# Side-chain changes in a nanobody against a response regulator domain

The target was a response regulatory domain-containing protein from unclassified Elusimicrobiota, and the sequence used may be one domain of it.

Target sequence: MPKTILAVDDEESLLRLYERALSDRGYMITLANGTTRARALMGANSYDLLITDLMLGDGSGTELIELAAAGNGKTKCILITGSVKHCEMPLFAEKYGLKGFFEKPFSIEALQGLVKEILQEPA

Its binding site spanned a helical stretch from His86 to Glu94, a strand from Phe101 to Glu103, the following loop through Ser107, and a helix bearing Leu114 and Glu117. The binder was a nanobody of 119 residues.

Starting design: QVKLQESGGGLVQPGGSLRLSCASSVPLFSLYAMGWYRQAPGKQRELVAGIDSGGSTEYADSVKGRFTISRDDAKNTVFLQMNSLTTEDTAVYYCNALTRLGGRITMYWGQGTQVTVSS

In silico complex, binder last:
């Protein structure tokens, strides 16, 4: 069955890009523009992948990553960020168990590739 | 396949010195930012020292002036010289290699080497 992705960013143009790029690859994409909406969606649904920006207008993407980890622990996470120092990125990834990192600006083709790698990995 | 292998840890008295090495098999080593991290029992892993692909270095405040990170791109190796060691430096020390292409962050961790500072 199609893999399910929740994509969270307060930038509407990026959400539309995610929808086009990932739906064209056969994924089921749900969009949220902030932590409030994303939490409601995660409370009602299970997702294979969470893609979230770190800085959301109503909260932090780390809140969503922690919520995904507190569930059944099967939701994989990609963080999009531009505010973490390079020497601190390994600690951040380790702390939150991240499967991927991107910094803005990023290549949508590179994101599509990582999503494919992550969703084809064994459990 | 192990991408990073640390060595040089061991038991040392306070005030002593150790030199850690991290041998790497990552492709295009010169493009990676390299770093040393440590984790003491019951604590979170923390940065010790970093060196980027251009050679610029950064240190945790607790080790400035005592530790030196360096790299040898021809040998695909990064080093940590540790001087004036104290018991608070006791930890497992991990090597990390990090690069970016197209905004994607890729990283590898070594398995760690134990450093024990004890009188």
């Amino acid at each position: 069955m199609p893999k399910t992705i929740l994509a969270v960013d307060d930038e509407e143009s990026l959400l539309r890009l995610y929808e086009r790029a990932l739906s064209d690859r056969g994924y089921m994409i749900t969009l949220a523009n902030g932590t409030t909406r994303a939490r409601a969606l995660m409370g009602a649904n299970s997702y294979d992948l969470l893609i979230t920006d770190l800085m959301l207008g109503d909260g932090s993407g780390t809140e969503l990553i922690e919520l995904a980890a507190a569930g059944n622990g099967k939701t994989k996470c990609i963080l999009i960020t531009g505010s973490v120092k390079h020497c601190e990125m390994p600690l951040f990834a380790e702390k939150y168990g991240l499967k991927g990192f991107f910094e803005k600006p990023f290549s949508i083709e590179a994101l599509q590739g990582l999503v494919k790698e992550i969703l084809q990995e064994p459990a | 396949q192990v991408k990073l292998q640390e060595s040089g840890g061991g038991l040392v008295q306070p005030g002593g010195s150790l030199r850690l090495s991290c041998a790497s098999s990552v492709p295009l080593f010169s493009l990676y930012a390299m770093g040393w991290y440590r984790q003491a029992p019951g604590k979170q892993r923390e940065l010790v020292a970093g060196i980027d692909s251009g050679g610029s270095t950064e240190y945790a405040d607790s080790v400035k002036g005592r530790f030196t990170i360096s790299r040898d791109d021809a040998k695909n190796t990064v080093f940590l010289q540790m001087n004036s060691l104290t018991t608070e430096d006791t930890a497992v020390y991990y090597c990390n290699a990090l690069t970016r292409l197209g905004g994607r962050i890729t990283m590898y961790w070594g398995q760690g080497t134990q450093v024990t500072v004890s009188s």

Numbering runs sequentially along each chain rather than by an antibody scheme. All structures and shifts in binding were computed, not measured. Each candidate was built on the best design so far, called the template.

## 1. E58G and R104S

Binder Glu58, in CDR2, grazed target Lys85 and Cys87. Binder Arg104, in CDR3, rested against target Phe102 and Leu114 and formed a salt bridge with Glu117. When they became glycine and serine, predicted binding fell sharply. No reliable complex emerged. Losing the arginine's contacts was a plausible cause, but the two changes could not be separated.

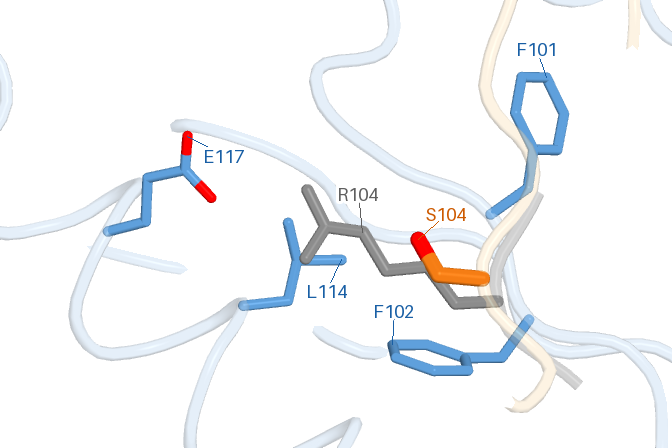
R104S near target Phe102, Leu114 and Glu117, with the old side chain gray, the new one orange and target residues blue. The close-ups each come from a single predicted structure, whose polar contacts are dashed; the description keeps to bonds found in a majority of the models.

## 2. E58Y and I105R

This candidate put tyrosine at the lightly engaged Glu58 and arginine at Ile105, a CDR3 residue that touched target Met89 and Phe101 and shared a backbone hydrogen bond with the latter. Against the template, it ranked far lower for predicted binding, and its placement on the target was uncertain. A charge probably suited that hydrophobic patch poorly, although E58Y may have contributed.

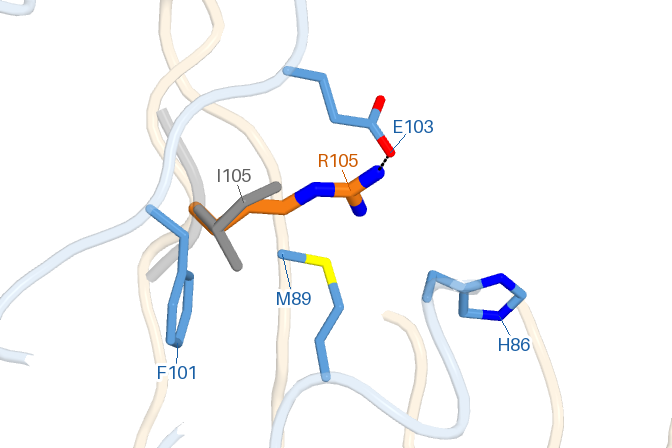
I105R beside target His86, Met89, Phe101 and Glu103.

## 3. R104I

Isoleucine replaced binder Arg104, the partner of target Phe102, Leu114 and Glu117. Predicted affinity was compromised. Ile104 reached only Leu114, and the backbone hydrogen bond between binder Gly102 and target Ser107 disappeared. The shorter, neutral side chain apparently gave up the salt bridge without offering anything in return.

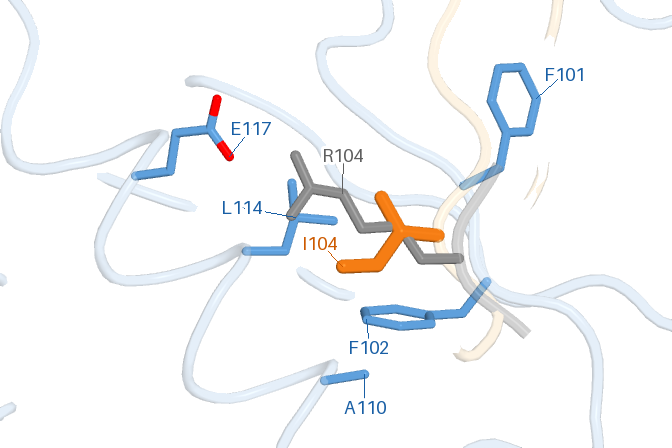
R104I among target Phe102, Ala110, Leu114 and Glu117.

## 4. N96I

Binder Asn96, at the base of CDR3, lay against target Pro90. With isoleucine there, modelled binding went down. Ile96 still met Pro90, but binder Leu47 lost target Cys87 and binder Leu98 lost target Met89. Isoleucine branches close to the backbone, which may have disturbed the neighbouring packing.

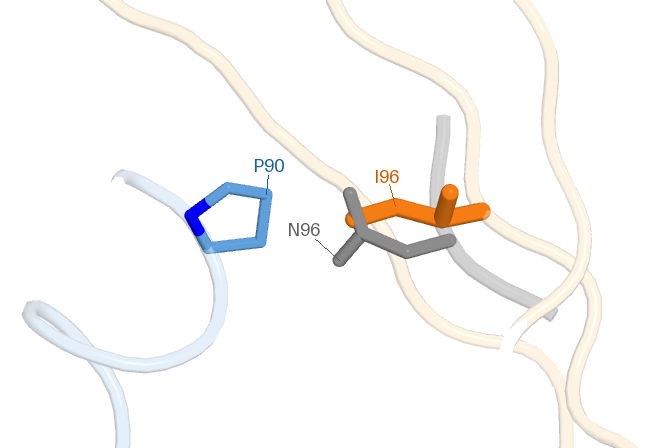
N96I next to target Pro90.

## 5. A33Y

Tyrosine replaced Ala33, a CDR1 residue with no consistent target contact. Compared with the template, the candidate ranked higher for predicted binding, and A33Y was carried forward. Tyr33 lay against target His86 and Cys87, while binder Ile105 gained contact with target Phe102. The ring probably filled space that alanine's methyl group could not reach.

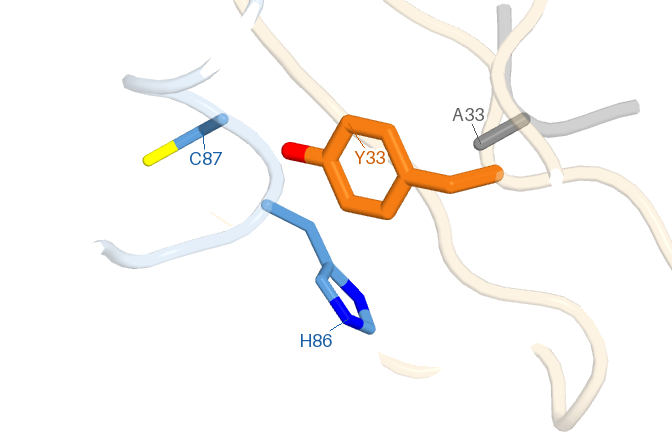
A33Y with target His86 and Cys87.

## 6. G102P

Gly102 in CDR3, whose backbone bonded to that of target Ser107, became proline. Expected affinity was severely compromised. Pro102 made no lasting target contact, and binder Leu98 left target Pro90, although binder Arg45 gained a salt bridge to target Glu94. Proline has no amide hydrogen and restricts backbone angles, and either property could have prevented the Ser107 bond.

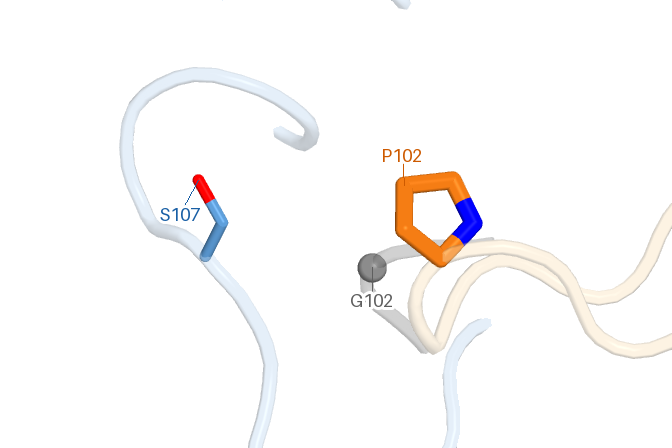
G102P beside target Ser107.

## 7. G103Y

The next CDR3 residue, Gly103, shared a backbone hydrogen bond with target Glu103. When it became tyrosine, predicted binding dropped steeply. The ring touched target Phe102, Phe106 and Ser107, but the loop lost its backbone bonds to both Glu103 and Ser107. Making room for a side chain seemingly cost more than the new packing repaid.

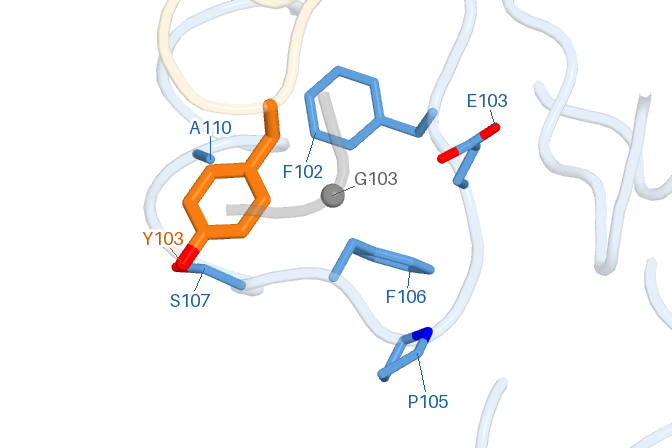
G103Y among target Phe102, Glu103, Phe106 and Ser107.

## 8. R104I

This change recurred on the template containing Tyr33, where binder Arg104 still met target Phe102, Leu114 and Glu117. The candidate ranked below that template for computed binding. This time Ile104 kept both hydrophobic contacts, which pointed more clearly to the uncompensated loss of the salt bridge.

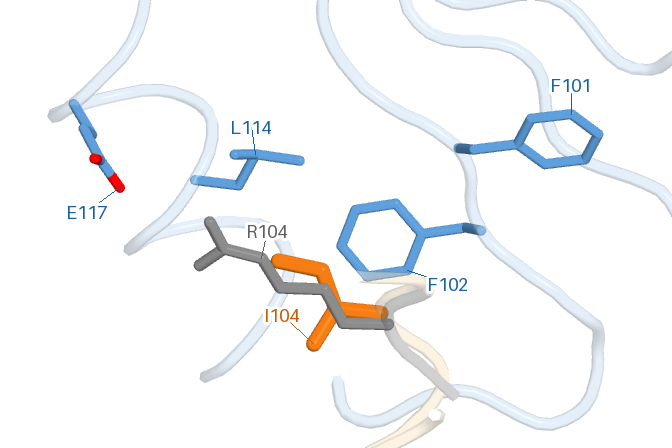
R104I with target Phe101, Phe102, Leu114 and Glu117.

## 9. Y33K

Lysine replaced binder Tyr33, which lay against target His86 and Cys87. Predicted affinity was reduced. Lys33 only brushed those residues, suggesting that a flexible, charged chain was a poor substitute for the ring. CDR3 also rearranged its contacts, losing backbone bonds to target Glu103 and Ser107 while gaining another to Phe101 and a salt bridge to Glu121.

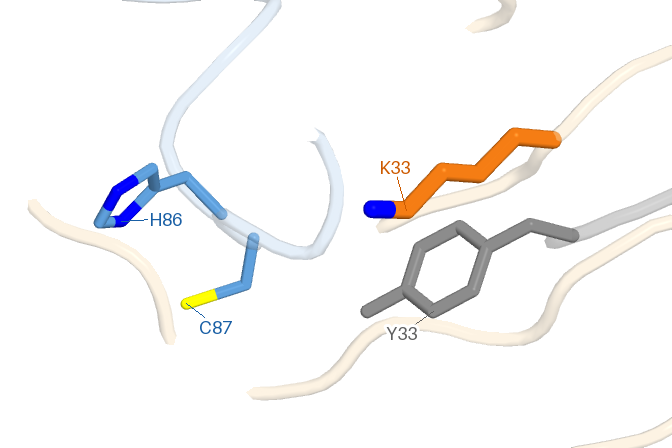
Y33K near target His86 and Cys87.

## 10. L101A and M107F

In CDR3, Leu101 had no persistent target contact, whereas Met107 touched target Met89, Pro90 and Ala93. When they became alanine and phenylalanine, predicted binding went up, and both changes entered the template.

Ala101 remained unengaged, and Phe107 met target Pro90 and Ala93 but not Met89. Binder Arg45 gained a salt bridge to target Glu94, while binder Tyr37 lost target Pro90. Aromatic rings often sit well against proline, but these contacts did not establish which change helped.

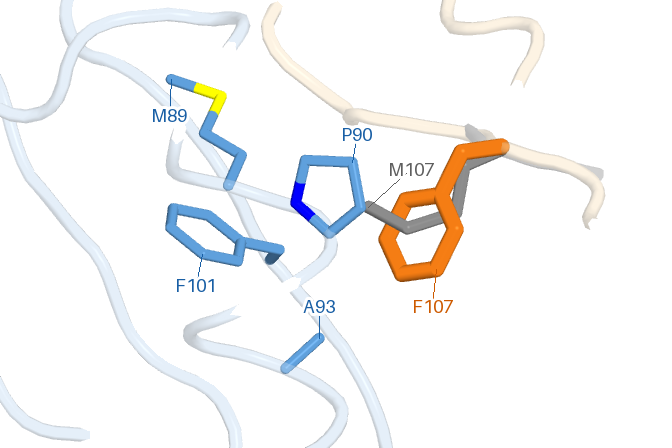
M107F among target Met89, Pro90, Ala93 and Phe101.

## 11. I105A

Binder Ile105, now touching target Met89, Phe101 and Glu103, was shortened to alanine. Benchmarked against the template, the candidate ranked far lower for predicted binding. Ala105 kept its backbone bond and packing with Phe101 but lost the other two partners. The position evidently needed hydrophobic bulk as well as backbone pairing.

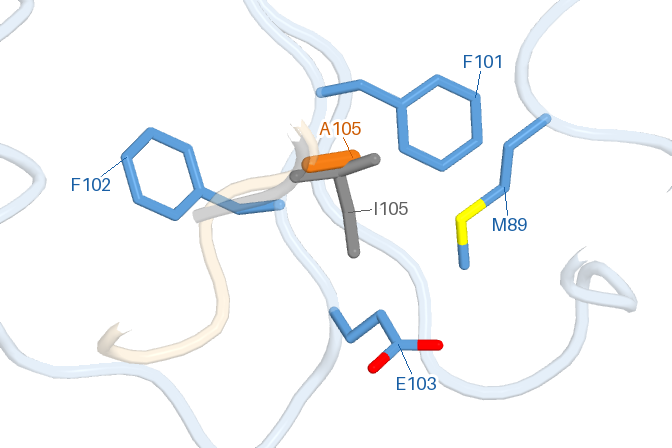
I105A beside target Met89, Phe101 and Glu103.

## 12. R104W

Tryptophan replaced binder Arg104, which lay along target Phe102 and Leu114 and paired with Glu117. Modelled affinity was essentially unaltered, and the template was kept. Trp104 lost the salt bridge but spread across target Lys99, Gly100, Phe101, Phe102 and Leu114. Broader packing probably offset the missing charge pair, as the smaller isoleucine had not.

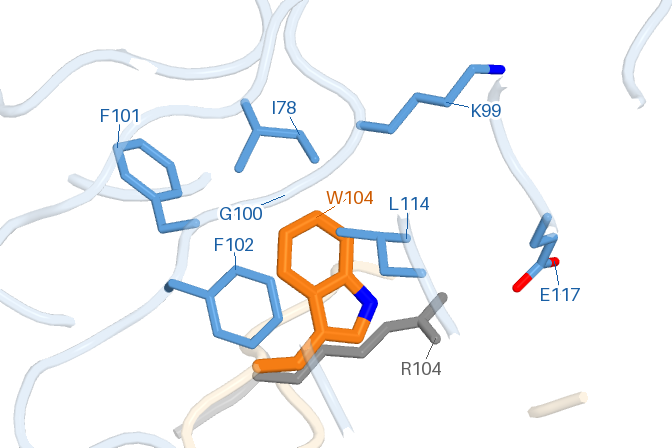
R104W among target Lys99, Gly100, Phe101, Phe102, Leu114 and Glu117.

## 13. G103K

Binder Gly103 still bonded to the backbone of target Glu103. With lysine in its place, computed binding fell sharply. Lys103 preserved that bond and touched target Phe106, yet binder Gly102 lost its bond to target Ser107. Keeping the Glu103 bond was thus apparently insufficient when the adjoining backbone was disturbed.

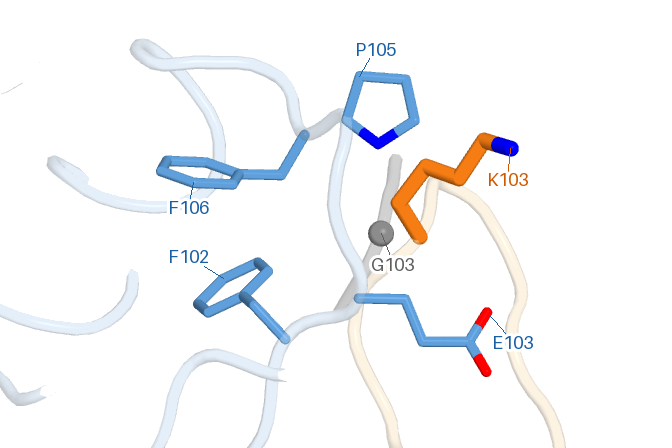
G103K near target Glu103, Pro105 and Phe106.

## 14. E58L and R104W

Leucine replaced binder Glu58, which now contacted target Cys87, and tryptophan again replaced binder Arg104 beside target Phe102, Leu114 and Glu117. The candidate ranked about level with the template for predicted binding, and neither change was retained. Leu58 kept the Cys87 contact, and Trp104 repeated its broad packing. Since R104W alone had been roughly neutral, E58L seemed to matter little.

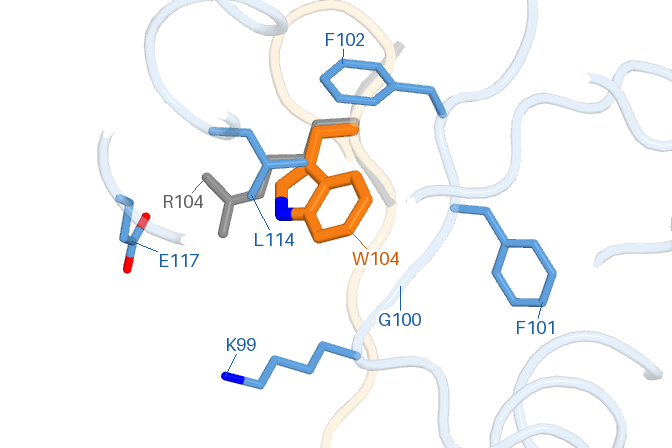
R104W with target Lys99 through Phe102, Leu114 and Glu117.

## 15. G103V

Valine replaced binder Gly103, the backbone partner of target Glu103. Predicted affinity was heavily compromised. Val103 touched target Phe102 and Ala110, but the backbone bonds to Glu103 and Ser107 were gone, and binder Arg104 lost target Phe102. Branched valine probably could not follow the backbone path open to glycine.

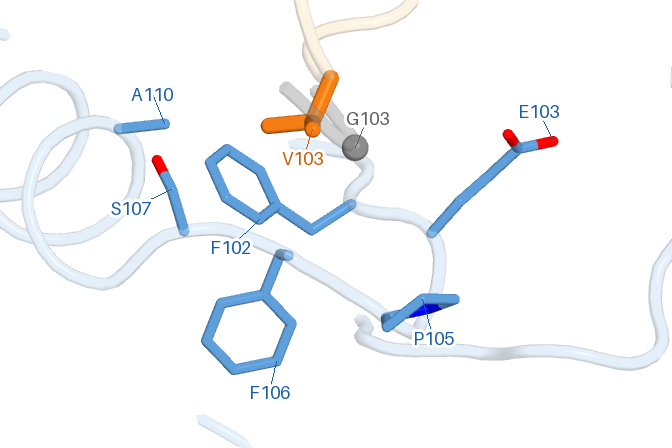
G103V among target Phe102, Glu103, Ser107 and Ala110.

## 16. G103L

The same glycine, hydrogen-bonded to target Glu103, became leucine. With this change, expected binding went far down. The complex could not be modelled with confidence, so no contacts explained the result, though crowding would fit the earlier changes here.

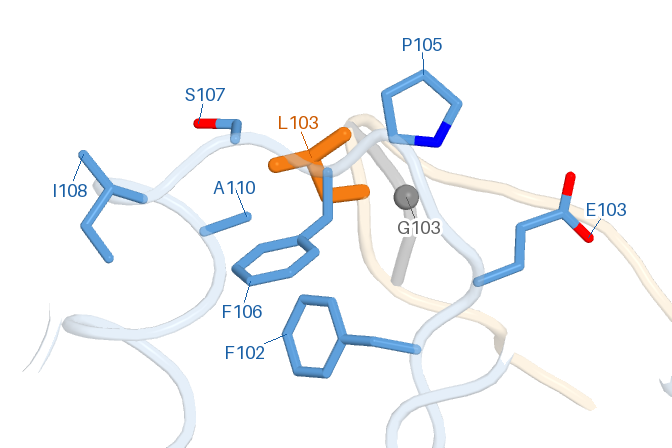
G103L laid onto the template's pose, near target Phe102, Glu103, Phe106 and Ser107.

## 17. G103M

Methionine took the place of binder Gly103 opposite target Glu103. Against the template, the candidate ranked much lower for predicted binding. Met103 reached target Phe102 and Phe106, but the backbone bonds to Glu103 and Ser107 were lost. Even a flexible, unbranched side chain appeared to disrupt the loop's close fit.

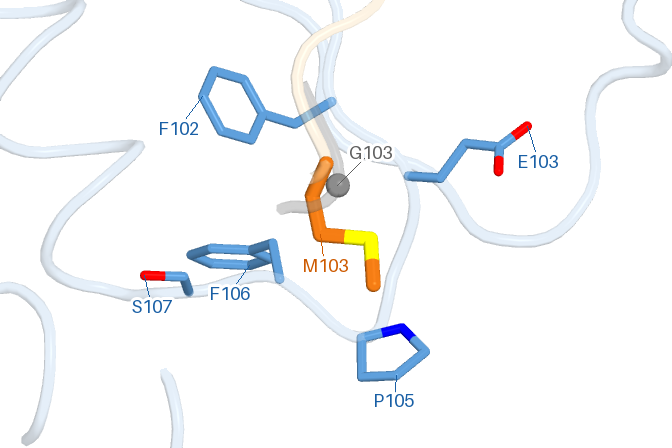
G103M beside target Phe102, Glu103, Phe106 and Ser107.

## 18. Y32P

Proline replaced Tyr32, a CDR1 residue without a stable target contact. Predicted affinity improved, and the change was kept. Pro32 only skimmed target His86. Elsewhere, binder Phe107 gained target Met89 and Phe101, while binder Leu98 and Arg100 lost packing against target Pro90 and Glu103, respectively. Proline may have steadied CDR1, but its own slight contact did not explain the gain.

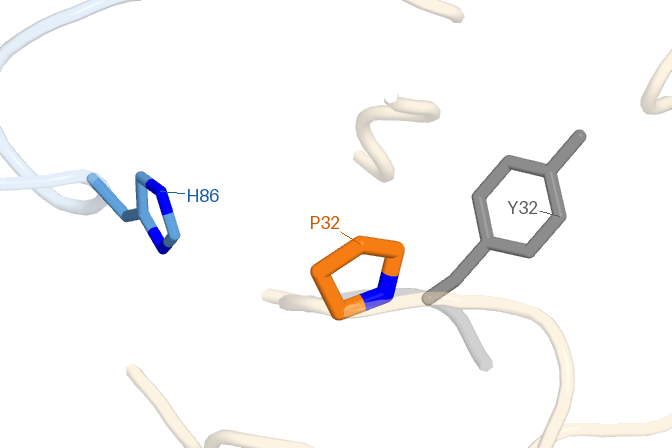
Y32P next to target His86.

## The resulting design

The best design overall was candidate 18, carrying Y32P, A33Y, L101A and M107F. It ranked far above the start for predicted binding, and its interface was modelled with confidence.

Final sequence: QVKLQESGGGLVQPGGSLRLSCASSVPLFSLPYMGWYRQAPGKQRELVAGIDSGGSTEYADSVKGRFTISRDDAKNTVFLQMNSLTTEDTAVYYCNALTRAGGRITFYWGQGTQVTVSS

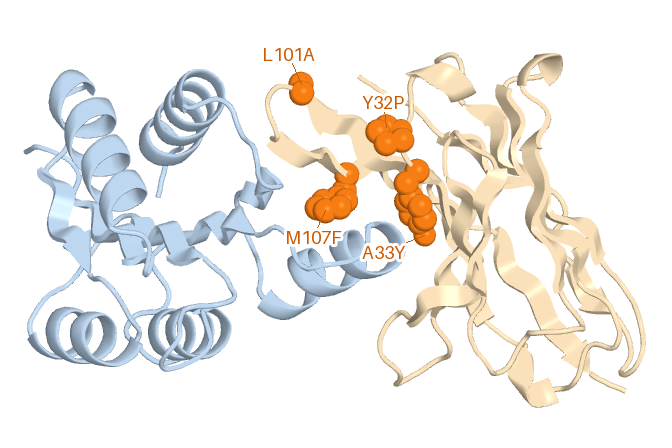
The final complex, with the target pale blue, the binder pale orange and side chains that differ from the start as orange spheres.

## What this target wants from a binder

The predictions favored a CDR3 whose backbone bonded directly to the target's, pairing binder Gly102, Gly103 and Ile105 with target Ser107, Glu103 and Phe101, respectively. Both glycines were best left intact, and position 105 called for hydrophobic bulk. Position 104 accepted either arginine, pairing with target Glu117, or a broadly packing tryptophan.

Along the target's helical stretch, the models favored an aromatic ring at binder position 33 against target His86 and Cys87, with proline just before it. Binder Phe107, introduced together with Ala101, covered target Met89, Pro90, Ala93 and Phe101. Binder Asn96, Leu98 and Arg100, the framework residues Tyr37, Arg45, Leu47 and Trp109, and a salt bridge from binder Glu58 to target Lys85 completed the interface, though most of these were never varied.

The predictions disfavored proline at binder position 102, every replacement tried at 103, alanine and probably arginine at 105, isoleucine at 96 or 104, and lysine at 33. Added bulk appeared useful where it reached uncovered surface, and costly where it displaced backbone hydrogen bonds.